# Pairing a minibinder with a bacterial acyl-CoA thioester hydrolase

An exposed protein strand poses an awkward chemical problem. Its backbone offers hydrogen bonds, but water already satisfies them, so a binder has to replace that water while also fitting the side chains nearby. At this site on a bacterial acyl-CoA thioester hydrolase, those neighbours are a mix of aromatic rings and charged groups.

The target sequence is: MGESRFPVYYEDTDLSGFVYHANYLKYFERAREQIIGISFLKSLWDQGVHFVVSECQLKYRFPAKHGDEIIVRTQVSYSQSPALYCQQIAYVNTGKQEQTVVEGQITLVTLNAKHKPIRLPESVIQAFQAH

The starting minibinder, 71 residues long, is: GSYVNIKYIFEALKDGKKYSLELSKDGVEKLEGYEDLTEEDKKELEELIEEFKKNQAVEKIVLFFVELENN

Backbone model:
């Protein structure tokens, strides 16, 4: 299970002072890239392999605001398919307790250079298992 | 990456009753507990859903469900 931390800046919020909902997807993507490694992703791209998000289910439980620190915890599962399933949960600390902000179930699909689904490469599985 | 299909989910549990709303860019996918809301809360939630259809803003919907659970 990987853990990533992101401060909430004013640029991440809307006029309400709360984090704009689409920015949770950005936090989740940055968290995934921290786990797998940007250099590894670049090498996959050079081999004609990349990922797209095909589906998201986002359960919004509490709004985060400017000055909060978003903590993302990531858990990944897969099978013999192009799909990579990510359970990503965003939290904020309220001192001794963690408040769940967004629970995400995110499906990635592995694509080749022609944008066609391909099986998840073994090297990607190994990269996520190392965490 | 691009995001193709997003489902927005909101839930509250109050006095043993479950309230839930599921939204997509196409509108309401699921709505539970609506009949148990006060008339004021029904009207407010309907206005928030209409606002979501226009601009996909969800932050006020989050607050609606937080307030519902805590009151």
């Amino acid at each position: 299970m990987g853990e990533s931390r992101f401060p909430v800046y004013y640029e991440d919020t809307d006029l309400s002072g709360f984090v704009y909902h689409a920015n949770y997807l950005k936090y989740f993507e940055r968290a995934r890239e921290q786990i797998i490694g940007i250099s590894f992703l670049k090498s996959l791209w050079d081999q004609g392999v990349h990922f797209v998000v095909s589906e998201c289910q986002l359960k919004y439980r509490f709004p985060a605001k400017h000055g909060d620190e978003i903590i993302v915890r990531t858990q990944v599962s897969y099978s013999q398919s192009p799909a990579l399933y990510c359970q990503q949960i965003a939290y904020v600390n309220t001192g001794k307790q963690e408040q769940t902000v967004v629970e995400g179930q995110i499906t990635l699909v592995t694509l080749n250079a022609k944008h066609k689904p391909i099986r998840l490469p073994e090297s990607v599985i190994q990269a996520f298992q190392a965490h | 990456g691009s995001y193709v299909n997003i489902k927005y989910i909101f839930e509250a549990l109050k006095d043993g009753k479950k309230y839930s709303l599921e939204l997509s860019k196409d509108g309401v996918e699921k709505l539970e507990g609506y009949e148990d809301l006060t008339e004021e809360d029904k009207k407010e939630l309907e206005e928030l859903i209409e606002e979501f259809k226009k601009n996909q803003a969800v932050e006020k919907i989050v607050l609606f469900f937080v307030e519902l659970e805590n009151n």

All the structures and outcomes here are computed predictions, with no binding measurements behind them.

In the starting model, the binder's first strand pairs with the target's, with K7 and I9 making backbone hydrogen bonds along target C56, L58 and Y60. The binder's second helix lies alongside, where V58, E59, V62, L63 and V66 meet a surface that includes target F18, H21, Y60 and F62. Each trial alters the parent sequence, meaning the best design so far, and is judged against it.

## The paired strand and the helix beside it

Do S2Y, K7Y and Q56Y together make this a weaker binder? Yes, it is predicted to be far weaker. In the parent, S2 has no lasting contact, K7 pairs with the target strand and rests against target Q57, and the Q56 backbone bonds to target H21. With three new tyrosines, the binder has no reliable placement. Their bulk may be hard to accommodate, but no single change can be blamed.

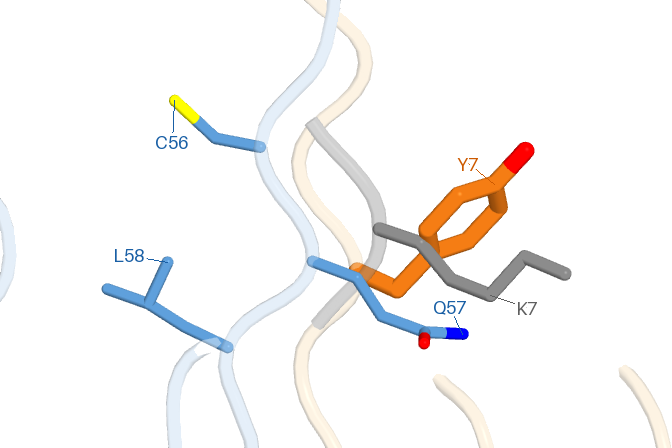
K7Y is shown near target C56, Q57 and L58, with the old side chain in gray, the new one in orange and target residues in blue. These views use one predicted model apiece and draw its polar contacts as dashes; the text follows the consensus of the predictions, so the two can differ.

Is the combination of A57Q, E59P and V66W likely to strengthen binding? No, the model suggests it weakens it. Binder position 57 stays out of steady contact, and W66 meets target F62 as the valine does. P59 touches target F18 but gives up glutamate's contact with target Y20 and its hydrogen bond to the target H21 backbone. Binder V62 also gains target R61. The contacts don't reveal which change is costly.

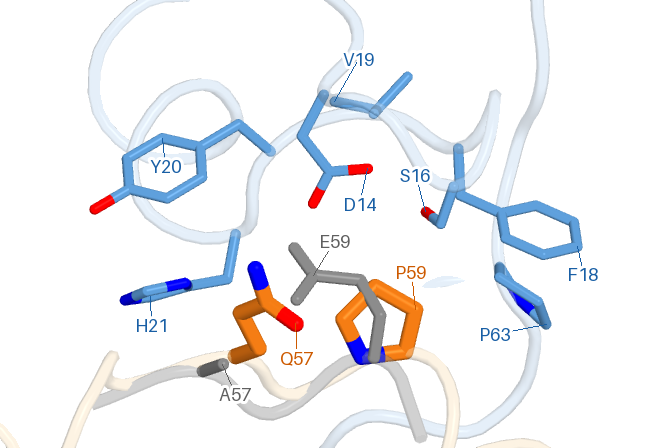
E59P and A57Q appear with target residues including F18, Y20, H21 and P63.

Does Q56G make the binder stickier? No, it is predicted to be about equally sticky. The hydrogen bond to target H21 comes from this residue's backbone, so glycine keeps it, which probably explains why the side chain is dispensable. Binder V58 loses touch with target Y60 at no evident cost, and the parent sequence stays as it is.

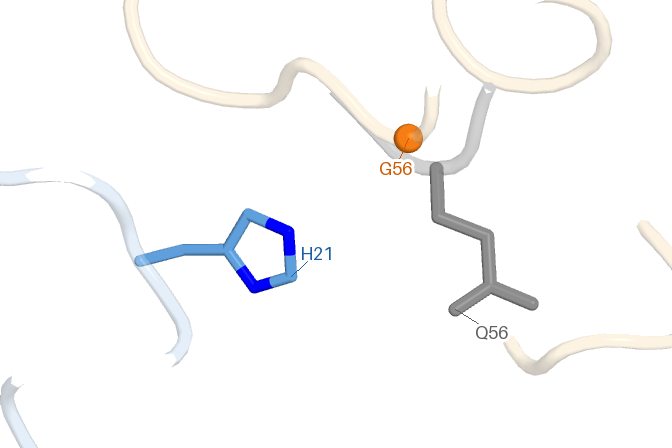
Q56G is shown beside target H21.

## The strand's aromatic residues and the loop before them

Does F10L weaken the binder's hold? Yes, the predicted hold is much weaker. Binder F10 sits on the first strand and leans against target Y60, and with leucine there the model finds no convincing bound arrangement. Leucine is still hydrophobic, so greasiness alone seems insufficient.

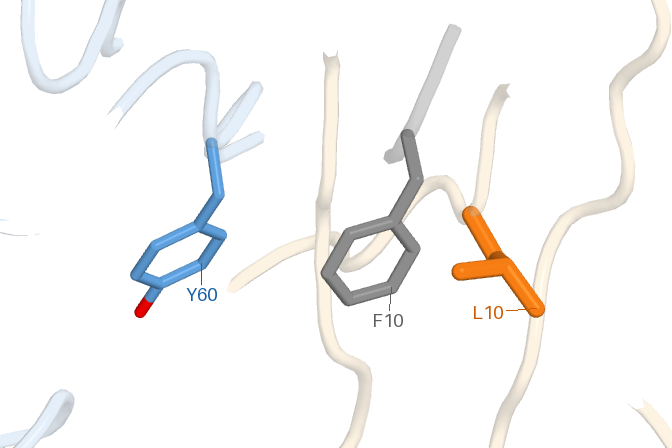
F10L is overlaid on the parent's pose beside target Y60.

Is F10M likely to improve binding? No, computed binding falls sharply. Methionine is longer and more flexible than leucine, yet it too leaves the binder without a dependable position. Both results suggest that the flat phenylalanine ring matters, either for meeting target Y60 or for supporting the binder's own fold.

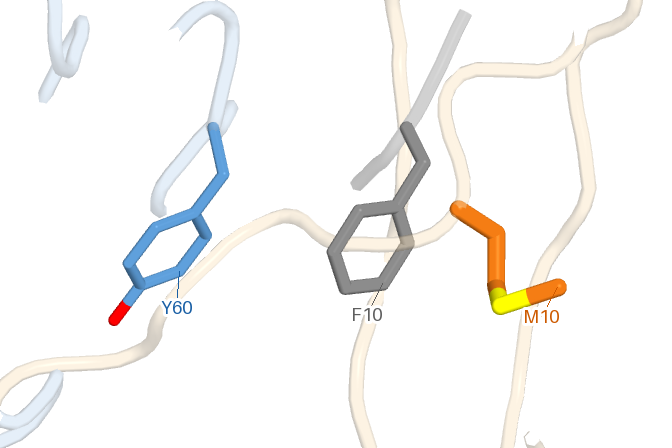
F10M is overlaid on the parent's pose, again with target Y60.

Does Y8S make the binder stickier? No, it is far less sticky in the prediction. On the same strand, binder Y8 lies against target H21 and Y60, whereas the serine variant cannot be placed with confidence. Serine keeps a hydroxyl but removes the ring, plausibly leaving a hollow where the two proteins should meet.

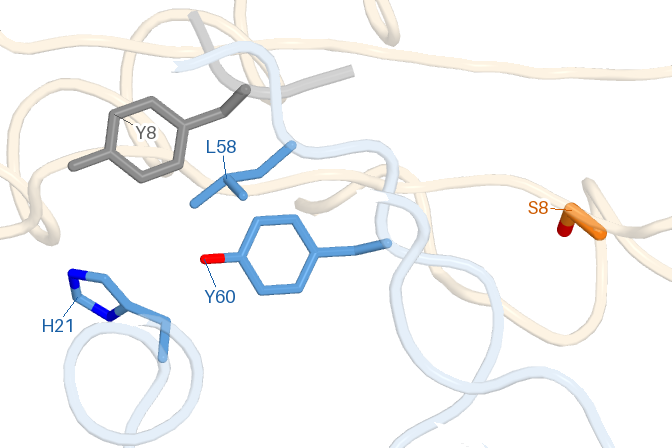
Y8S is laid onto the parent's pose among target H21, L58 and Y60.

Might N5Y make this a weaker binder? Not weaker, just equivalent in the model. In the loop before the binder's strand, N5 makes a backbone hydrogen bond with target C56. Tyrosine keeps it, adds another with target S54 and touches target E55. Extending the pairing brings no clear benefit, for reasons the contacts don't show, and the change is not kept.

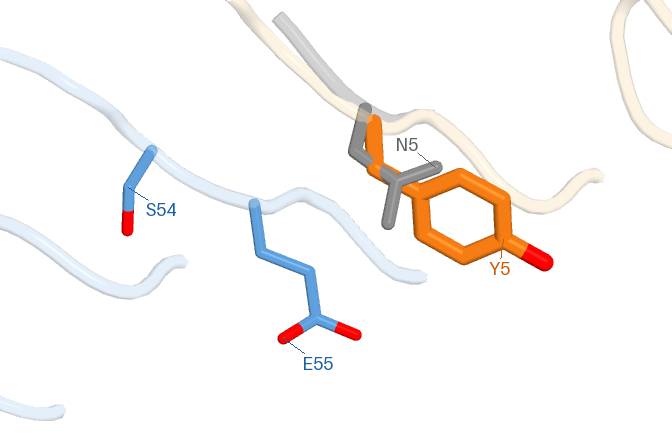
N5Y is shown with target S54 and E55.

## The face of the second helix

Is E59V likely to strengthen binding? No, its predicted effect is neutral. Binder E59 sits near the like charge of target D14, but it also touches target Y20 and bonds to the backbone of target H21. Valine gives up all of these and meets target F18, which binder L63 stops touching. Relief from repulsion may roughly cancel the lost contacts.

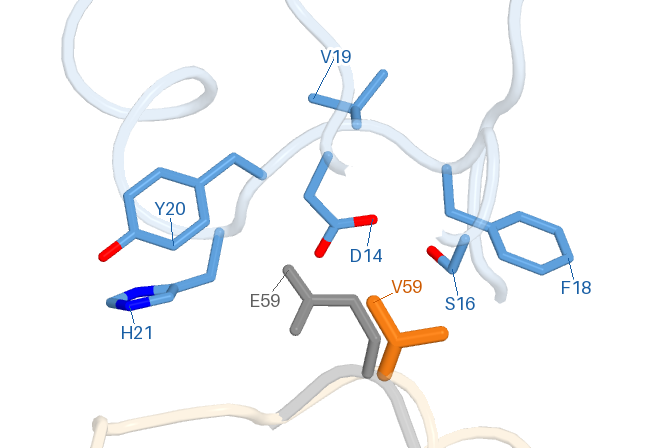
E59V appears with target residues including D14, F18, Y20 and H21.

Does E59F make the binder stickier? No, it is modelled as less sticky. Phenylalanine trades the same glutamate contacts for packing against target S16 and F18. Like valine it removes the charge and reaches F18, so those two features do not guarantee a gain. A large, rigid ring may fit this target loop less comfortably.

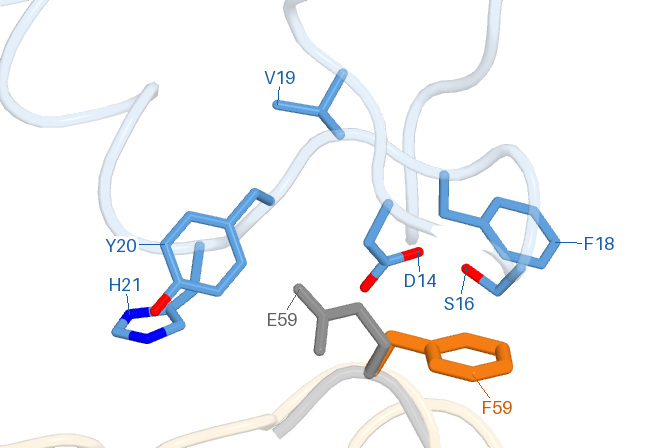
E59F is shown near target D14, S16, F18 and their neighbours.

Do S2M, N5R and V62W make a weaker binder? Yes, predicted binding is weaker. Binder position 2 still has no steady partner, and R5 adds the same contacts with target S54 and E55 that tyrosine does. On the helix, W62 keeps valine's contacts with target Y60, F62 and P63 and spreads to target Y24, R61 and V102. Tryptophan may be too large here, though its effect is not isolated. Touching more of the target need not mean fitting it better.

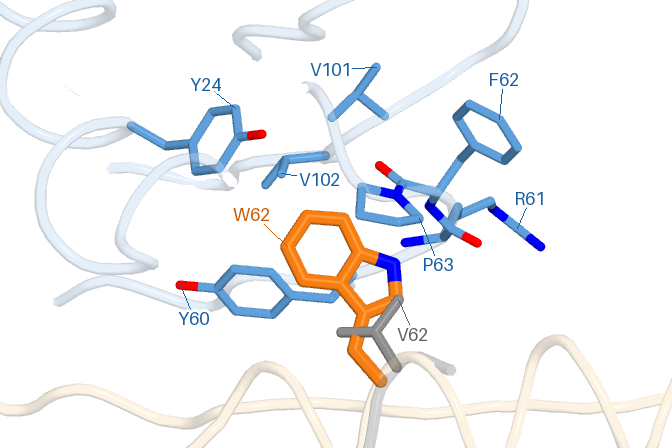
V62W is shown among target residues including Y24, Y60, F62 and V102.

## Along the strand to the N-terminus

Are G1I, I9Q and E11R likely to tighten binding? No, they are predicted to loosen it greatly, leaving no trustworthy bound structure. In the parent, G1 makes no steady contact, I9 pairs with the target strand and rests on target K59, and E11 forms a salt bridge with that same lysine. Glutamine makes a hydrophobic contact polar, and arginine turns attraction into likely repulsion. Either could be responsible, but this trial cannot separate the changes.

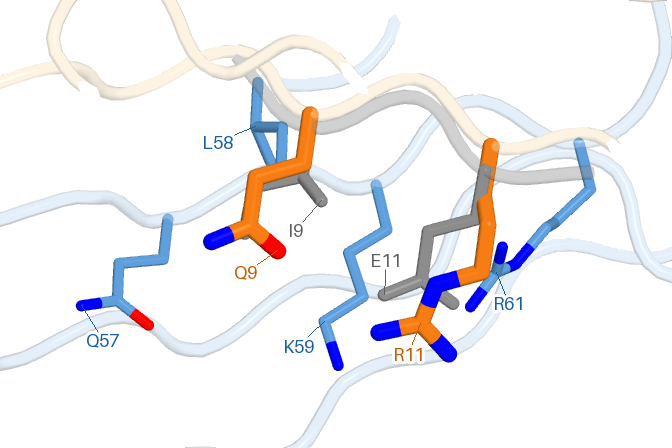
I9Q and E11R appear with target Q57, L58, K59 and R61.

Does Y8I make the binder stickier? No, computed stickiness is about the same. Isoleucine keeps tyrosine's contact with target Y60 and loses the one with target H21, while binder N5 picks up target E55 and binder E59 picks up target F18. Set beside the serine result, this suggests that binder position 8 needs some bulk against Y60 but can do without a ring.

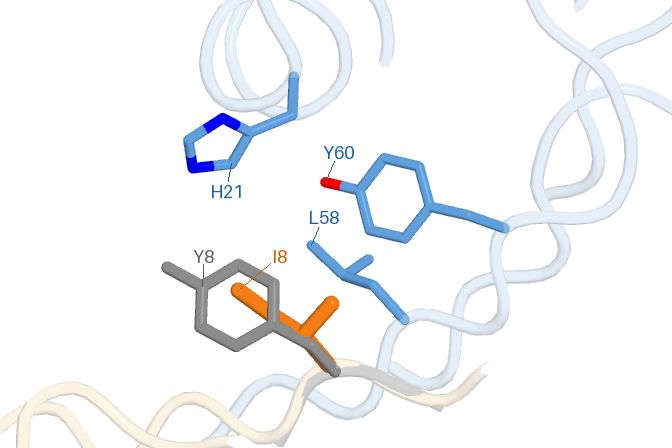
Y8I is shown with target H21, L58 and Y60.

Would I6E, K7I and V66A leave the binder weaker? Yes, far weaker by prediction, with no well-defined position on the target. In the parent, I6 rests on target C56, K7 on target Q57 and V66 on target F62. The changes put a charge at a nonpolar contact, alter a paired strand residue and shorten a helix side chain, and any of these could contribute.

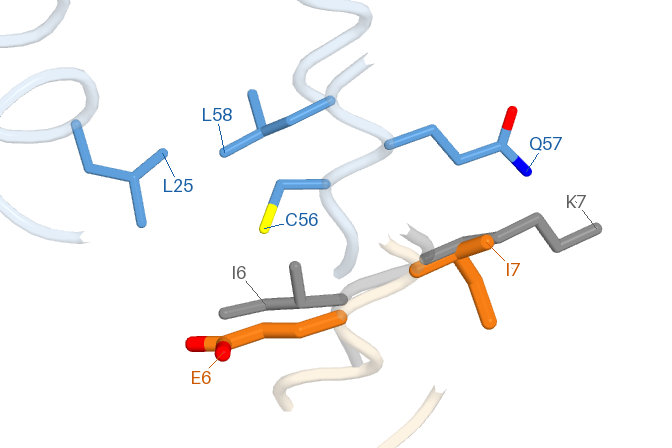
I6E and K7I are shown near target L25, C56, Q57 and L58.

Is G1K likely to strengthen binding? No, it is expected to be neutral. Neither glycine nor lysine makes a lasting target contact from the tip of the binder, so the added charge probably stays in water. The starting design remains the parent sequence.

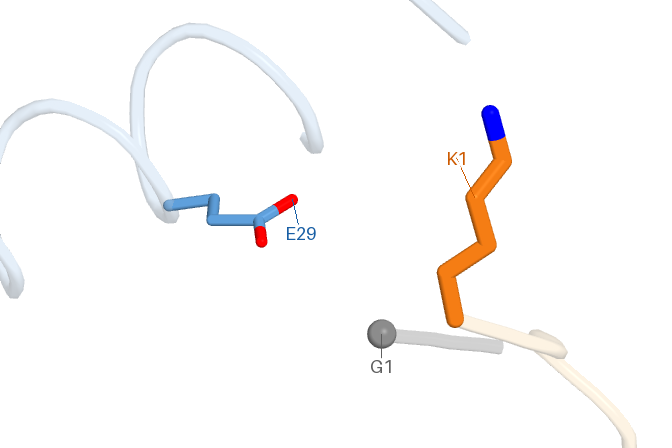
G1K is shown with target E29.

## Around target H21 and Y60

Do E44K, E59M and V62L make the binder stickier? Yes, it is predicted to be stickier, and all three changes enter the parent sequence. Binder position 44, on the first helix, has no steady target contact before or after. M59 gives up glutamate's hydrogen bond and its contact with target Y20, removes the charge near target D14, and lies against target F18, H21 and P63. L62 keeps valine's contacts with target Y60, F62 and P63 and adds target R61. Elsewhere, binder I6 loses target C56.

Flexible methionine and a modestly larger leucine may follow this surface better than big rings do. Still, the changes arrive together, so none earns sole credit and a role for K44 cannot be excluded.

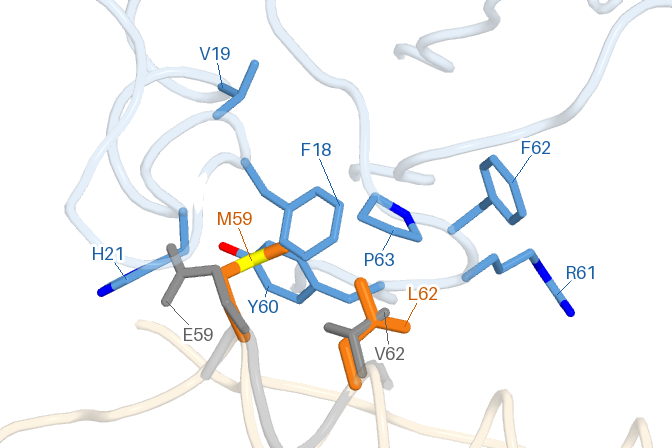
E59M and V62L appear among target residues including F18, H21, Y60, R61, F62 and P63.

Does Y8H make this new parent a weaker binder? Not weaker; it is predicted to be stronger, in fact, and the change is kept. Histidine preserves tyrosine's packing against target H21 and Y60 and adds a hydrogen bond to Y60. Nearby, binder I6 now nestles against target L25, C56 and L58. In exchange, binder N5 loses its backbone bond with target C56, and binder M59 loses target H21 and P63. The smaller polar ring seems to supply enough bulk along with a well-placed bond, though the shift around I6 may also help.

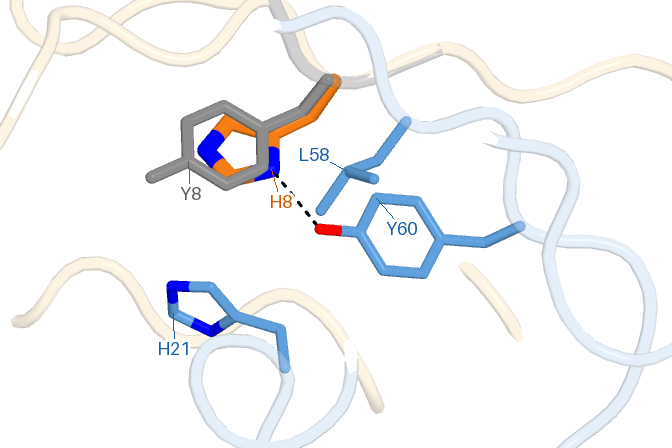
Y8H is shown beside target H21, L58 and Y60.

## What this target wants

The best design overall carries Y8H, E44K, E59M and V62L. It has a confidently modelled interface and is predicted to bind far better than the starting design.

Its sequence is: GSYVNIKHIFEALKDGKKYSLELSKDGVEKLEGYEDLTEEDKKKLEELIEEFKKNQAVMKILLFFVELENN

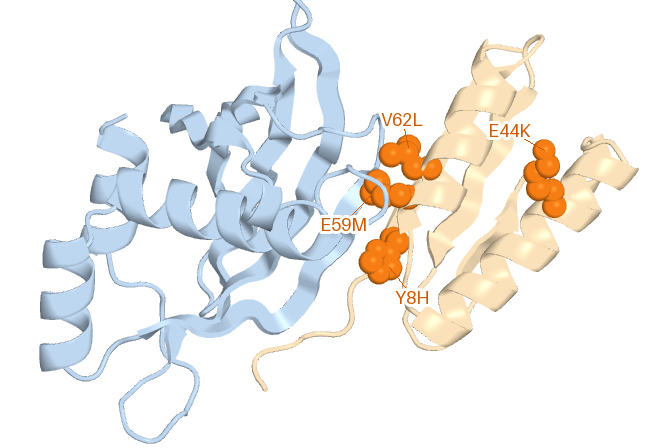
The whole final complex shows the target in pale blue and the binder in pale orange, with side chains that differ from the start as orange spheres.

The predictions favor a binder that pairs with target C56, L58 and Y60 through the backbone of its positions 7 and 9, then surrounds Y60 with side chains. On the binder's strand, they favor phenylalanine at position 10 over leucine or methionine. At position 8 they favor histidine, which both packs and hydrogen bonds, at least alongside the helix changes. Tyrosine and isoleucine are workable there, while serine fares badly. The best design also keeps hydrophobic I6 and I9 and the salt bridge from E11 to target K59, although these are only tested in groups.

On the binder's second helix, the predictions lean toward medium-sized hydrophobic side chains, with V58, M59, L62 and L63 covering target F18, H21 and the stretch from Y60 to P63. They argue against phenylalanine at binder position 59 and, less certainly, against proline at 59, tryptophan at 62, a negative charge at 6 or a positive one at 11. Extra contacts alone earn little in these models, which appear to favor side chains sized for the space around the paired strand.